Designing a nanobody against a Flavobacteriaceae acyl carrier protein

Our target is an acyl carrier protein from Flavobacteriaceae: MKKDFLKNFESILDEEPNFKLEMNSKFRDLDEWDSLTALSLIVMLDEKYNVKLSGDQIKVFETLEDIFNIL

Our starting binder is a nanobody, numbered sequentially along its chain: QVQLQESGGGLVQAGGSLRLSCAASGRTDSIIAMGWFRQAPGKEREFVATVYWSDGITVYADFVKGRFTLSRDNAKNMVYLQMNSLKPEDTAVYYCGAKTNYRTARRPENYAYWGQGTQVTVSS

This is the structural model for those sequences.
């Protein structure tokens, strides 16, 4: 579900996002985005969706929808 | 409902090594990551290292510079911090913490459970 995914993605952030999260949002535009946030995402996807997000995939993905499409 | 118990602290000369252990008990199925923070007198609790429980990914603070190695034993619900090349600056109480959320490892506020701490003292 797209709504559940957006909620789960927001749960990896330490603070409220600096813009409204939508499926077309670019996750690297988040102020918090760094290597630690990327690790939190990888762990969350593995545990909640049983999906292994690779470093190569993160490098080519731009939007939340790109991530959602592999779930 | 998660209990954490540290052990392995002590007094060691500069350049020496110590291995800290942290045992988790209780409702450990909620644990996402376990790690170590340290607190010197008059200072705030400082991030040292954390390991993510399911995949073993580890994160280290910059000051570690390869001197410490964090490992886990999922079967025993244990994490271990091997501390080598210890310096007097490493003197602190070391706390084991456990996260049950997916927020970053760097903030102590993101950890739900804490141990009592184990003293590490490095003499010059």
């Amino acid at each position: 579900m797209k709504k559940d995914f957006l909620k789960n993605f927001e749960s990896i952030l330490d603070e409220e996002p600096n813009f409204k999260l939508e499926m077309n949002s670019k996750f690297r535009d988040l102020d918090e985005w760094d290597s630690l946030t990327a690790l939190s995402l990888i762990v969350m996807l593995d545990e909640k969706y049983n999906v292994k997000l690779s470093g190569d995939q993160i490098k080519v993905f731009e939007t939340l929808e790109d991530i959602f499409n592999i779930l | 409902q998660v209990q954490l118990q540290e052990s392995g602290g002590g007094l060691v000369q500069a350049g020496g090594s110590l291995r800290l252990s942290c045992a988790a008990s209780g409702r450990t199925d909620s644990i996402i990551a376990m790690g170590w923070f340290r607190q010197a007198p008059g200072k705030e609790r400082e991030f040292v290292a954390t390991v993510y429980w399911s995949d073993g990914i580890t994160v280290y603070a910059d000051f570690v510079k390869g001197r410490f190695t964090l490992s886990r034993d999922n079967a025993k619900n244990m994490v271990y911090l091997q501390m080598n090349s210890l310096k007097p600056e490493d003197t602190a109480v070391y706390y084991c913490g456990a996260k049950t959320n997916y927020r970053t490892a760097r903030r102590p506020e993101n950890y739900a459970y804490w141990g009592q701490g184990t003293q590490v003292t490095v003499s010059s």

Every structure and every verdict on binding here comes from computation rather than measurement.

Step 1. It seems that Asn110→Ala, placed in CDR3 of the starting design, is unfavorable to predicted binding. The substitution trades a hydrogen-bonding amide for a methyl group, but neither version can be placed reliably on the target, so contacts cannot explain the result. The starting design remains the running best.

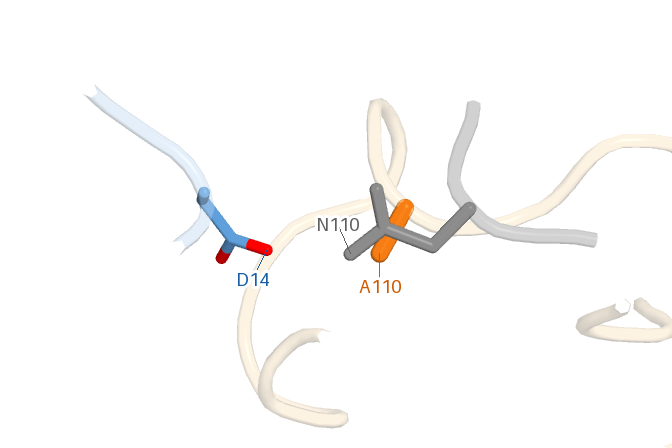
Asn110→Ala is shown with target Asp14, with the old side chain gray, the new one orange and target residues blue, as in all the close-ups. The close-ups each come from a single predicted structure, whose polar contacts are dashed; the text follows the consensus of the predictions, so the two can differ.

Step 2. The Val59→Leu variant, altered in CDR2, is predicted to bind the target worse. Leucine is a little longer and branches farther from the backbone. The binder's position is still uncertain, so we have no structural explanation, and we keep valine.

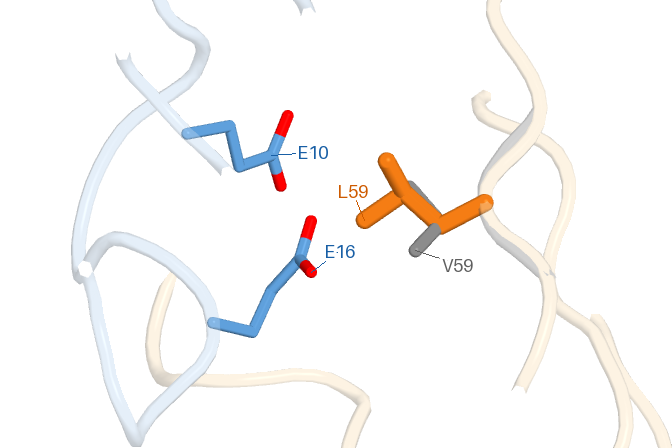
Val59→Leu is shown with target Glu10 and Glu16, with the old binder laid onto the new pose.

Step 3. When Arg106→Asn is introduced into the running best, predicted binding improves greatly. The nanobody now settles into a defined position, with Asn106 of CDR3 resting against Leu36 on a target helix. Arginine might look attractive for such an acidic target, but this neighbor is hydrophobic and plausibly suits a shorter, uncharged side chain. We carry Asn106 forward.

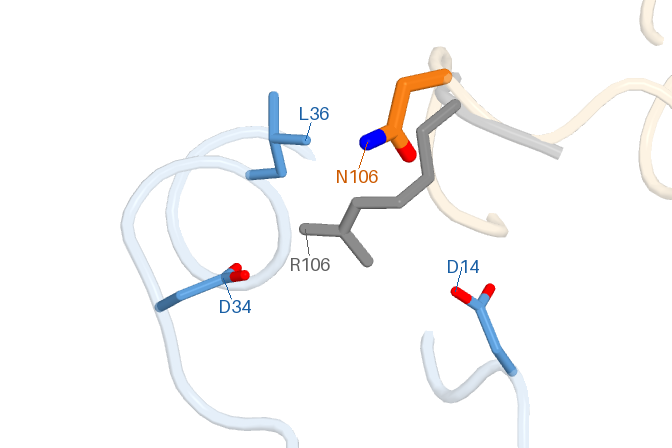
Arg106→Asn is shown with target Asp14, Asp34 and Leu36.

Step 4. As long as Ile32→Tyr is included, the binder is expected to fall far short of the running best. In CDR1, Ile32 only grazes target Val43. Tyrosine lies against target Glu47 instead, and the backbone of binder Arg103 gains a hydrogen bond to target Ser40. These contacts do not explain the loss, though the ring may be too bulky here. We keep isoleucine.

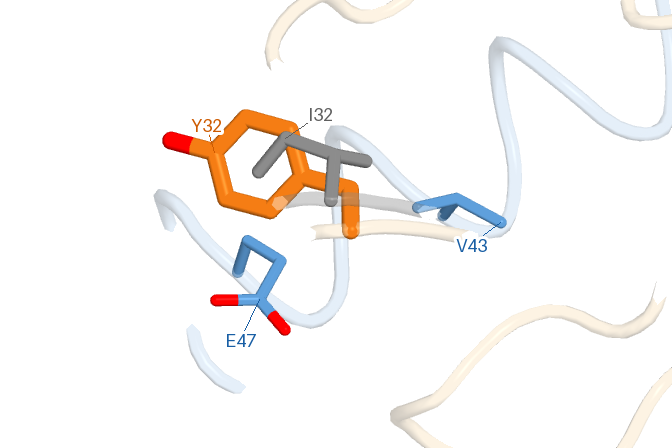
Ile32→Tyr is shown with target Val43 and Glu47.

Step 5. Arg103→Tyr is expected to weaken binding sharply. This CDR3 arginine meets a target loop, hydrogen-bonding to the backbone of Leu13 and leaning on Asp14. Tyrosine touches target Ser11, Leu13 and Asp14 without that bond, while binder Tyr102 gains a hydrogen bond to target Glu47. One reasonable inference is that positive charge beside the acidic loop matters more than broader contact. Arginine stays.

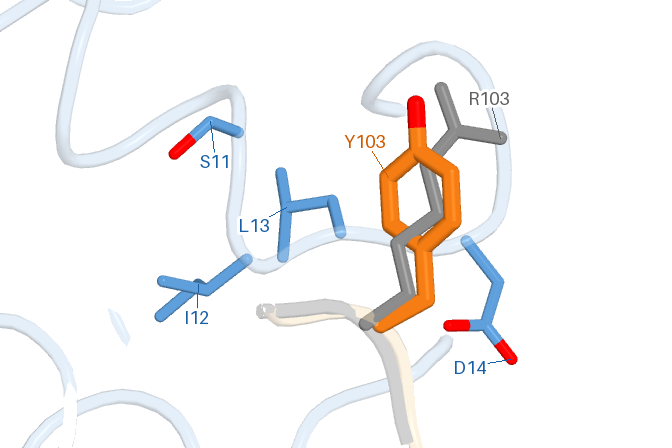
Arg103→Tyr is shown with target Ser11, Ile12, Leu13 and Asp14.

Step 6. The change is Thr104→Asp/Asn110→His, and the modelled hold on the target is far looser. Both original CDR3 residues hydrogen-bond to target Asp14, with Thr104 using its backbone and side chain while also touching target Leu36. Afterward, the binder has no dependable placement. A new carboxylate beside Asp14 could be repelled, but we cannot separate that from the loss of Asn110. We keep neither substitution.

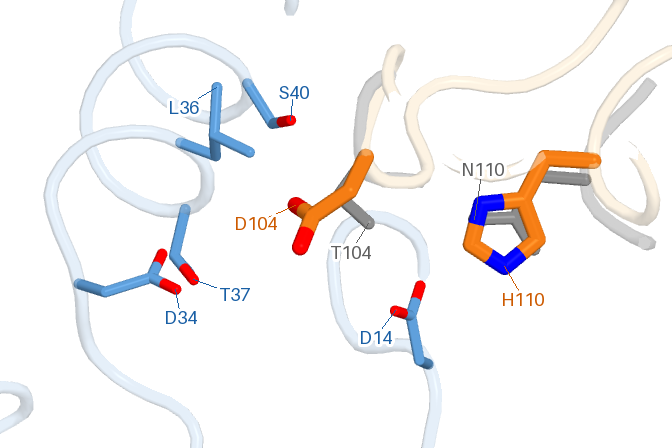
Thr104→Asp/Asn110→His is shown with target Asp14, Asp34, Leu36, Thr37 and Ser40.

Step 7. It seems that Ser54→Val/Arg107→Leu, placed in the running best, is of little consequence for predicted binding. In CDR2, position 54 exchanges a hydrogen bond to target Glu47 for packing against Val43, Asp46 and Glu47. In CDR3, position 107 still touches target Asp14 but loses its salt bridges to Asp14 and Glu15. Meanwhile, binder Asp55 gains a salt bridge to target Lys52. Gains and losses may cancel, and the running best stands.

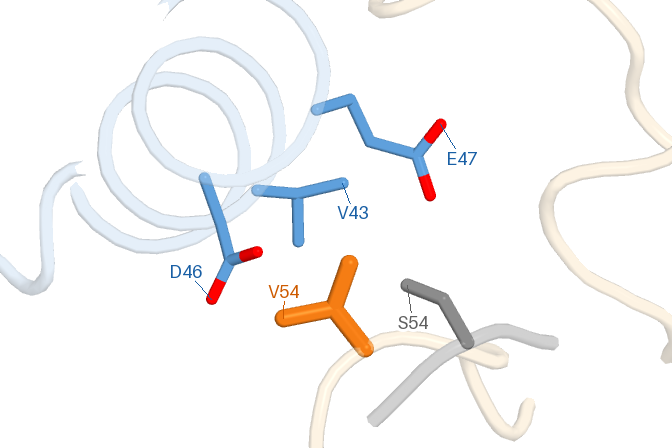
Ser54→Val is shown with target Val43, Asp46 and Glu47.

Step 8. The Tyr102→Phe/Arg103→Lys variant is predicted to bind the target better. At CDR3 position 102, either ring nestles among target Ile12, Val43, Met44, Glu47 and Lys48, with a backbone hydrogen bond to Ser40. Lys103 retains the positive charge and the contact with target Asp14, but loses arginine's bond to the Leu13 backbone. The ring's surroundings may prefer it without a hydroxyl, although the contacts show no obvious gain and neither substitution is tested alone. We carry both forward.

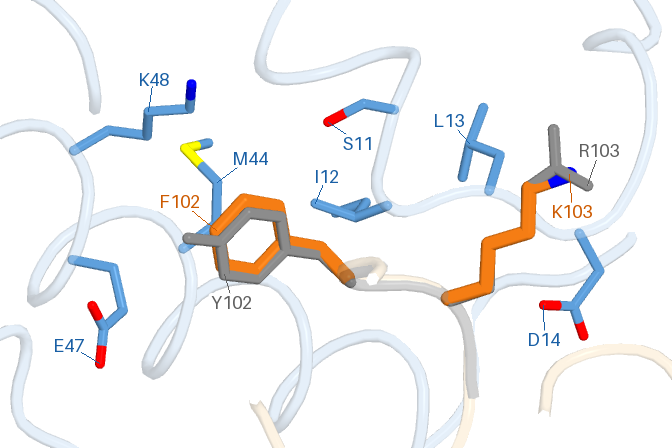
Tyr102→Phe/Arg103→Lys is shown with target Ser11, Ile12, Leu13, Asp14, Met44, Glu47 and Lys48.

Step 9. When Asp55→Leu/Thr104→Ile is introduced into the running best, computed binding holds about steady. In CDR2, Asp55 sits near the like charge of target Asp46, whereas leucine rests against Val43 and Asp46. Binder Ser54 switches its hydrogen bond from target Glu47 to Asp46. Ile104 still touches target Asp14 and Leu36 but loses threonine's hydrogen bonds, and binder Arg107 gives up its packing against Asp14 and its salt bridge to Glu15. A benefit in one loop may offset a cost in the other. We do not adopt the pair.

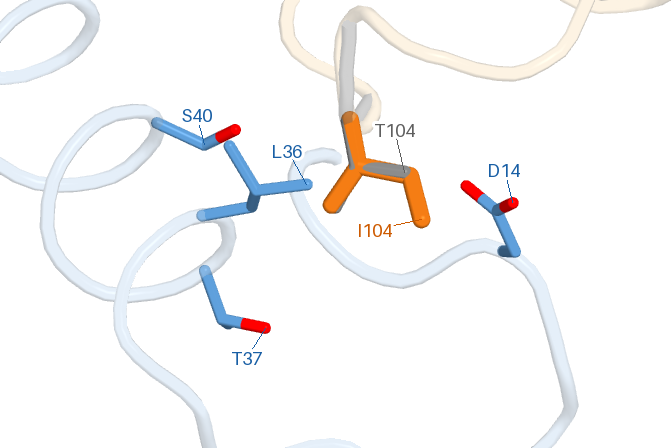
Thr104→Ile is shown with target Asp14, Leu36, Thr37 and Ser40.

Step 10. As long as Phe102→Gln is included, the binder is predicted to underperform the running best. Glutamine still reaches target Ile12 and Met44, but loses Val43, Glu47, Lys48 and the backbone bond to Ser40. Binder Val59 also parts from target Leu36. A flexible, polar amide probably fills this site less well than a hydrophobic ring, and we keep phenylalanine.

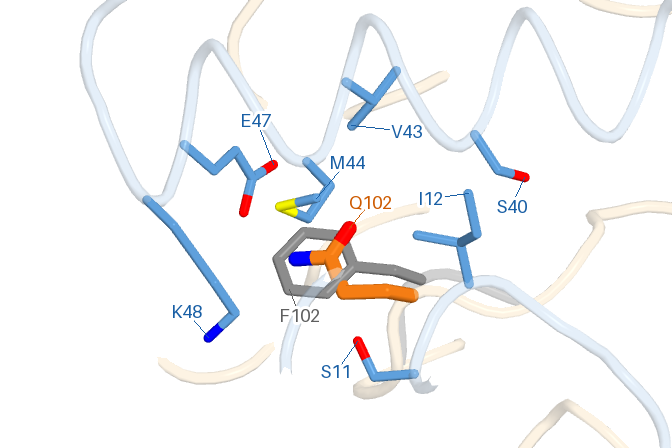
Phe102→Gln is shown with target Ser11, Ile12, Ser40, Val43, Met44, Glu47 and Lys48.

Step 11. Ser54→Gly/Phe102→Pro is expected to weaken binding severely. Glycine loses serine's bond to target Glu47 and finds no lasting partner. Proline keeps target Ile12, Met44 and a backbone contact with Ser40, but loses Val43, Glu47 and Lys48. Binder Lys103 leaves target Asp14 and bonds to the Ser11 backbone, while the backbones of Lys103 and Thr104 gain bonds to target Ser40. Those additions apparently cannot compensate, though either substitution could be responsible, since both alter backbone flexibility. We keep neither.

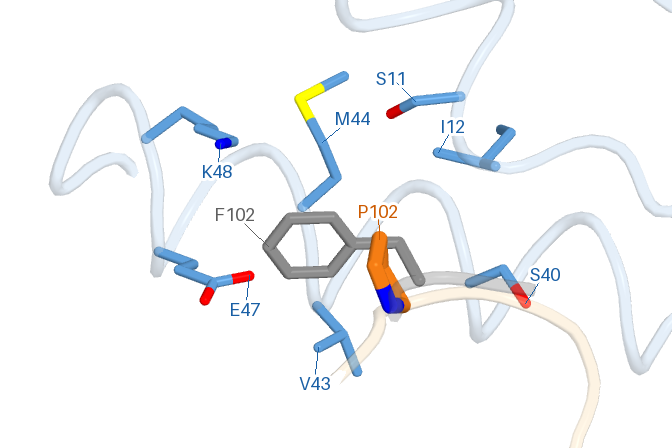
Phe102→Pro is shown with target Ser11, Ile12, Ser40, Val43, Met44, Glu47 and Lys48.

Step 12. The change is Phe102→Leu, and the modelled hold on the target is neither clearly tighter nor looser. Leucine gives up target Ile12, Val43 and the backbone bond to Ser40, yet retains Met44, Glu47 and Lys48. So a ring appears dispensable. What may matter is reaching Glu47 and Lys48, whose charged tips sit on hydrocarbon stems that can support nonpolar packing. Phe102 remains in the running best.

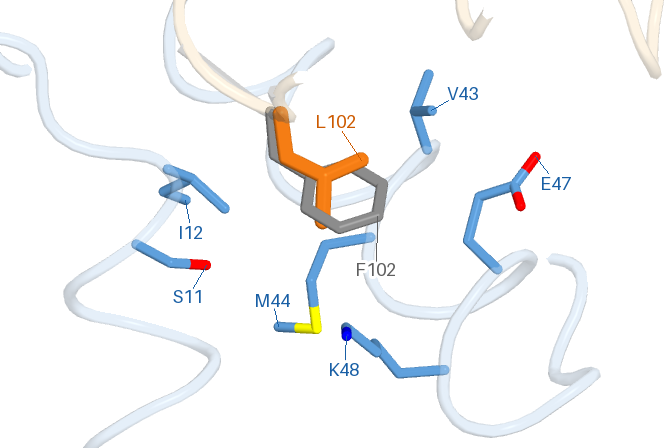
Phe102→Leu is shown with target Ser11, Ile12, Val43, Met44, Glu47 and Lys48.

Step 13. It seems that Thr104→Trp, placed in the running best, is highly unfavorable to predicted binding. Threonine hydrogen-bonds to target Asp14 and touches Leu36, whereas with tryptophan we can no longer tell where the binder sits. The large indole probably fits poorly where a small hydroxyl-bearing residue serves well. Threonine stays.

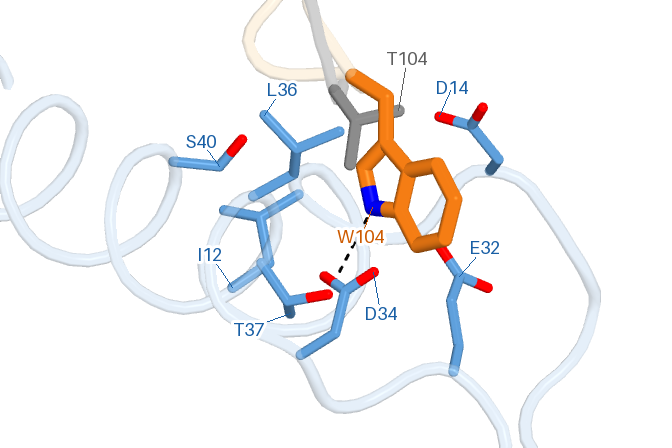
Thr104→Trp is shown with target Ile12, Asp14, Glu32, Asp34, Leu36, Thr37 and Ser40.

Step 14. The Asp55→Leu variant is predicted to bind the target better. Leucine removes a negative charge beside target Asp46 and settles against Val43 and Asp46, while binder Ser54 again moves its hydrogen bond from Glu47 to Asp46. Relief of repulsion and added packing are both plausible causes. Looking back at step 9, we can now infer that Thr104→Ile cancels this benefit. We carry Leu55 forward.

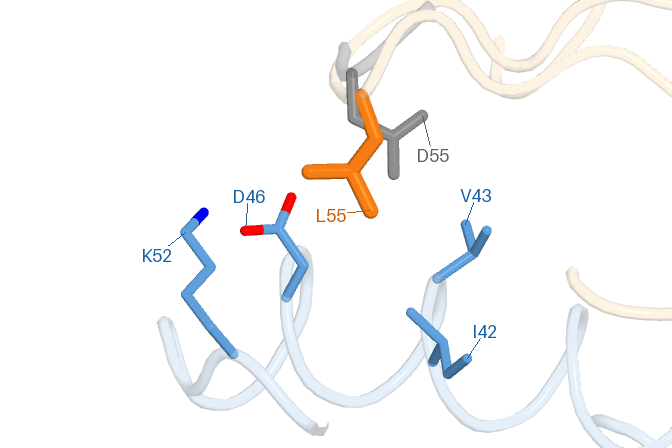
Asp55→Leu is shown with target Ile42, Val43, Asp46 and Lys52.

Step 15. When Thr104→Trp is introduced into the running best, which now carries Leu55, predicted binding declines steeply. This time we can read the contacts. Tryptophan keeps the backbone bond to target Asp14, touches Asp14, Glu32, Asp34 and Leu36, and hydrogen-bonds to Thr37. But threonine's side-chain bond to Asp14 is gone, and wider contact seems a poor replacement. We keep threonine.

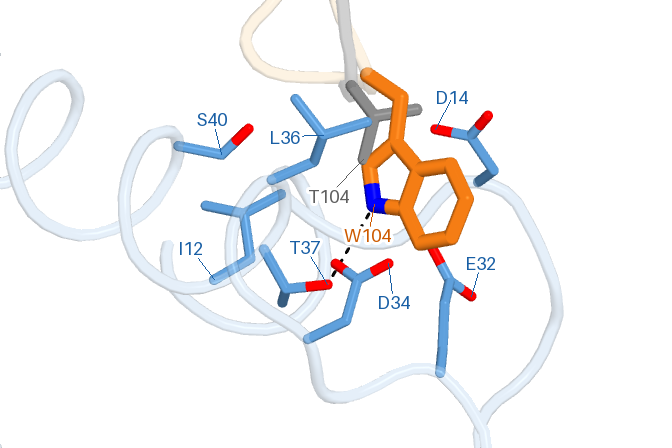
Thr104→Trp is shown with target Ile12, Asp14, Glu32, Asp34, Leu36, Thr37 and Ser40.

Step 16. As long as Asn106→Ile is included, the binder is expected to track the running best closely. Both side chains lie against target Leu36, so the amide appears unnecessary. This suggests that the gain in step 3 owes more to removing arginine than to anything special about asparagine. We retain Asn106.

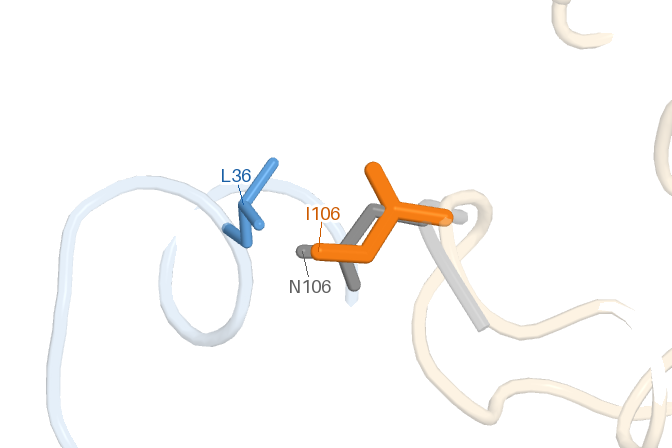
Asn106→Ile is shown with target Leu36.

Step 17. Phe102→Ile is expected to weaken binding. Isoleucine preserves contact with target Ile12 and Met44 and the backbone bond to Ser40, but misses Val43, Glu47 and Lys48. Binder Lys103 also trades its contact with target Asp14 for a bond to the Leu13 backbone. Leucine is the same size and is tolerated, so shape is the likely difference: isoleucine branches nearer the backbone and does not reach Glu47 and Lys48 here. Phenylalanine stays.

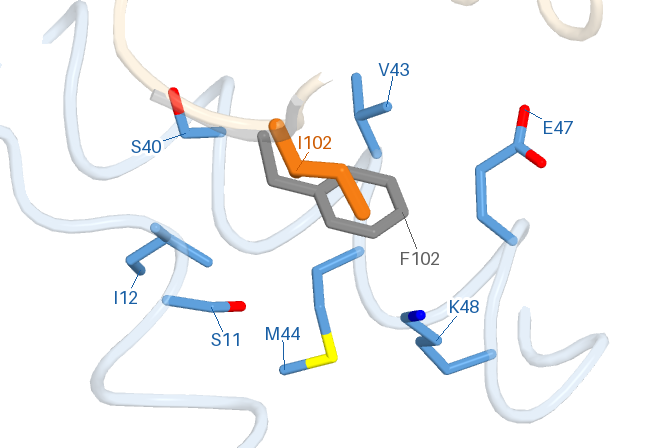
Phe102→Ile is shown with target Ser11, Ile12, Ser40, Val43, Met44, Glu47 and Lys48.

The best design overall comes from step 14 and carries Asp55→Leu/Tyr102→Phe/Arg103→Lys/Arg106→Asn. Its interface is modelled with confidence, and it is predicted to bind far better than the starting nanobody.

Here is its sequence: QVQLQESGGGLVQAGGSLRLSCAASGRTDSIIAMGWFRQAPGKEREFVATVYWSLGITVYADFVKGRFTLSRDNAKNMVYLQMNSLKPEDTAVYYCGAKTNFKTANRPENYAYWGQGTQVTVSS

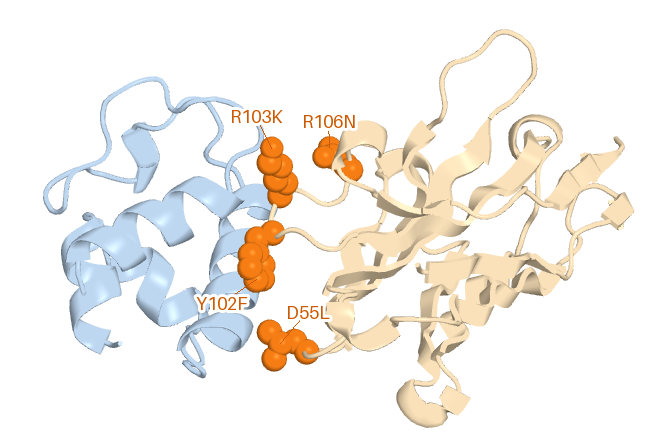
The whole final complex is shown with the target pale blue, the binder pale orange and the side chains that differ from the start as orange spheres.

So what does this target want from a binder? Along its helical surface, the predictions favor hydrophobic side chains. Binder position 102 does best with phenylalanine or leucine, reaching target Met44, Glu47 and Lys48. Position 55 prefers leucine to a negative charge beside target Asp46, and position 106 suits a modest, uncharged residue, asparagine or isoleucine, against target Leu36. Binder Ile32, Tyr52, Ile57 and Val59 complete this surface, though Tyr52 and Ile57 are untested, and Ser54 adds a hydrogen bond to target Asp46.

At the target's acidic loop, around Asp14 and Glu15, the predictions favor hydrogen-bond donors and positive charge. The clearest preference is for a small threonine at binder position 104, alongside lysine or arginine at 103. Binder Arg107 adds salt bridges and Asn110 a hydrogen bond, although their individual worth is less certain.

The predictions argue against arginine at binder position 106, aspartate at 55, tryptophan or isoleucine at 104, tyrosine at 32 or 103, and glutamine or isoleucine at 102. Aspartate at 104 and proline at 102 are suspect too, though each appears only in a pair. Throughout, a side chain whose shape and charge suit its neighbors tends to fare better than one that simply touches more of the target.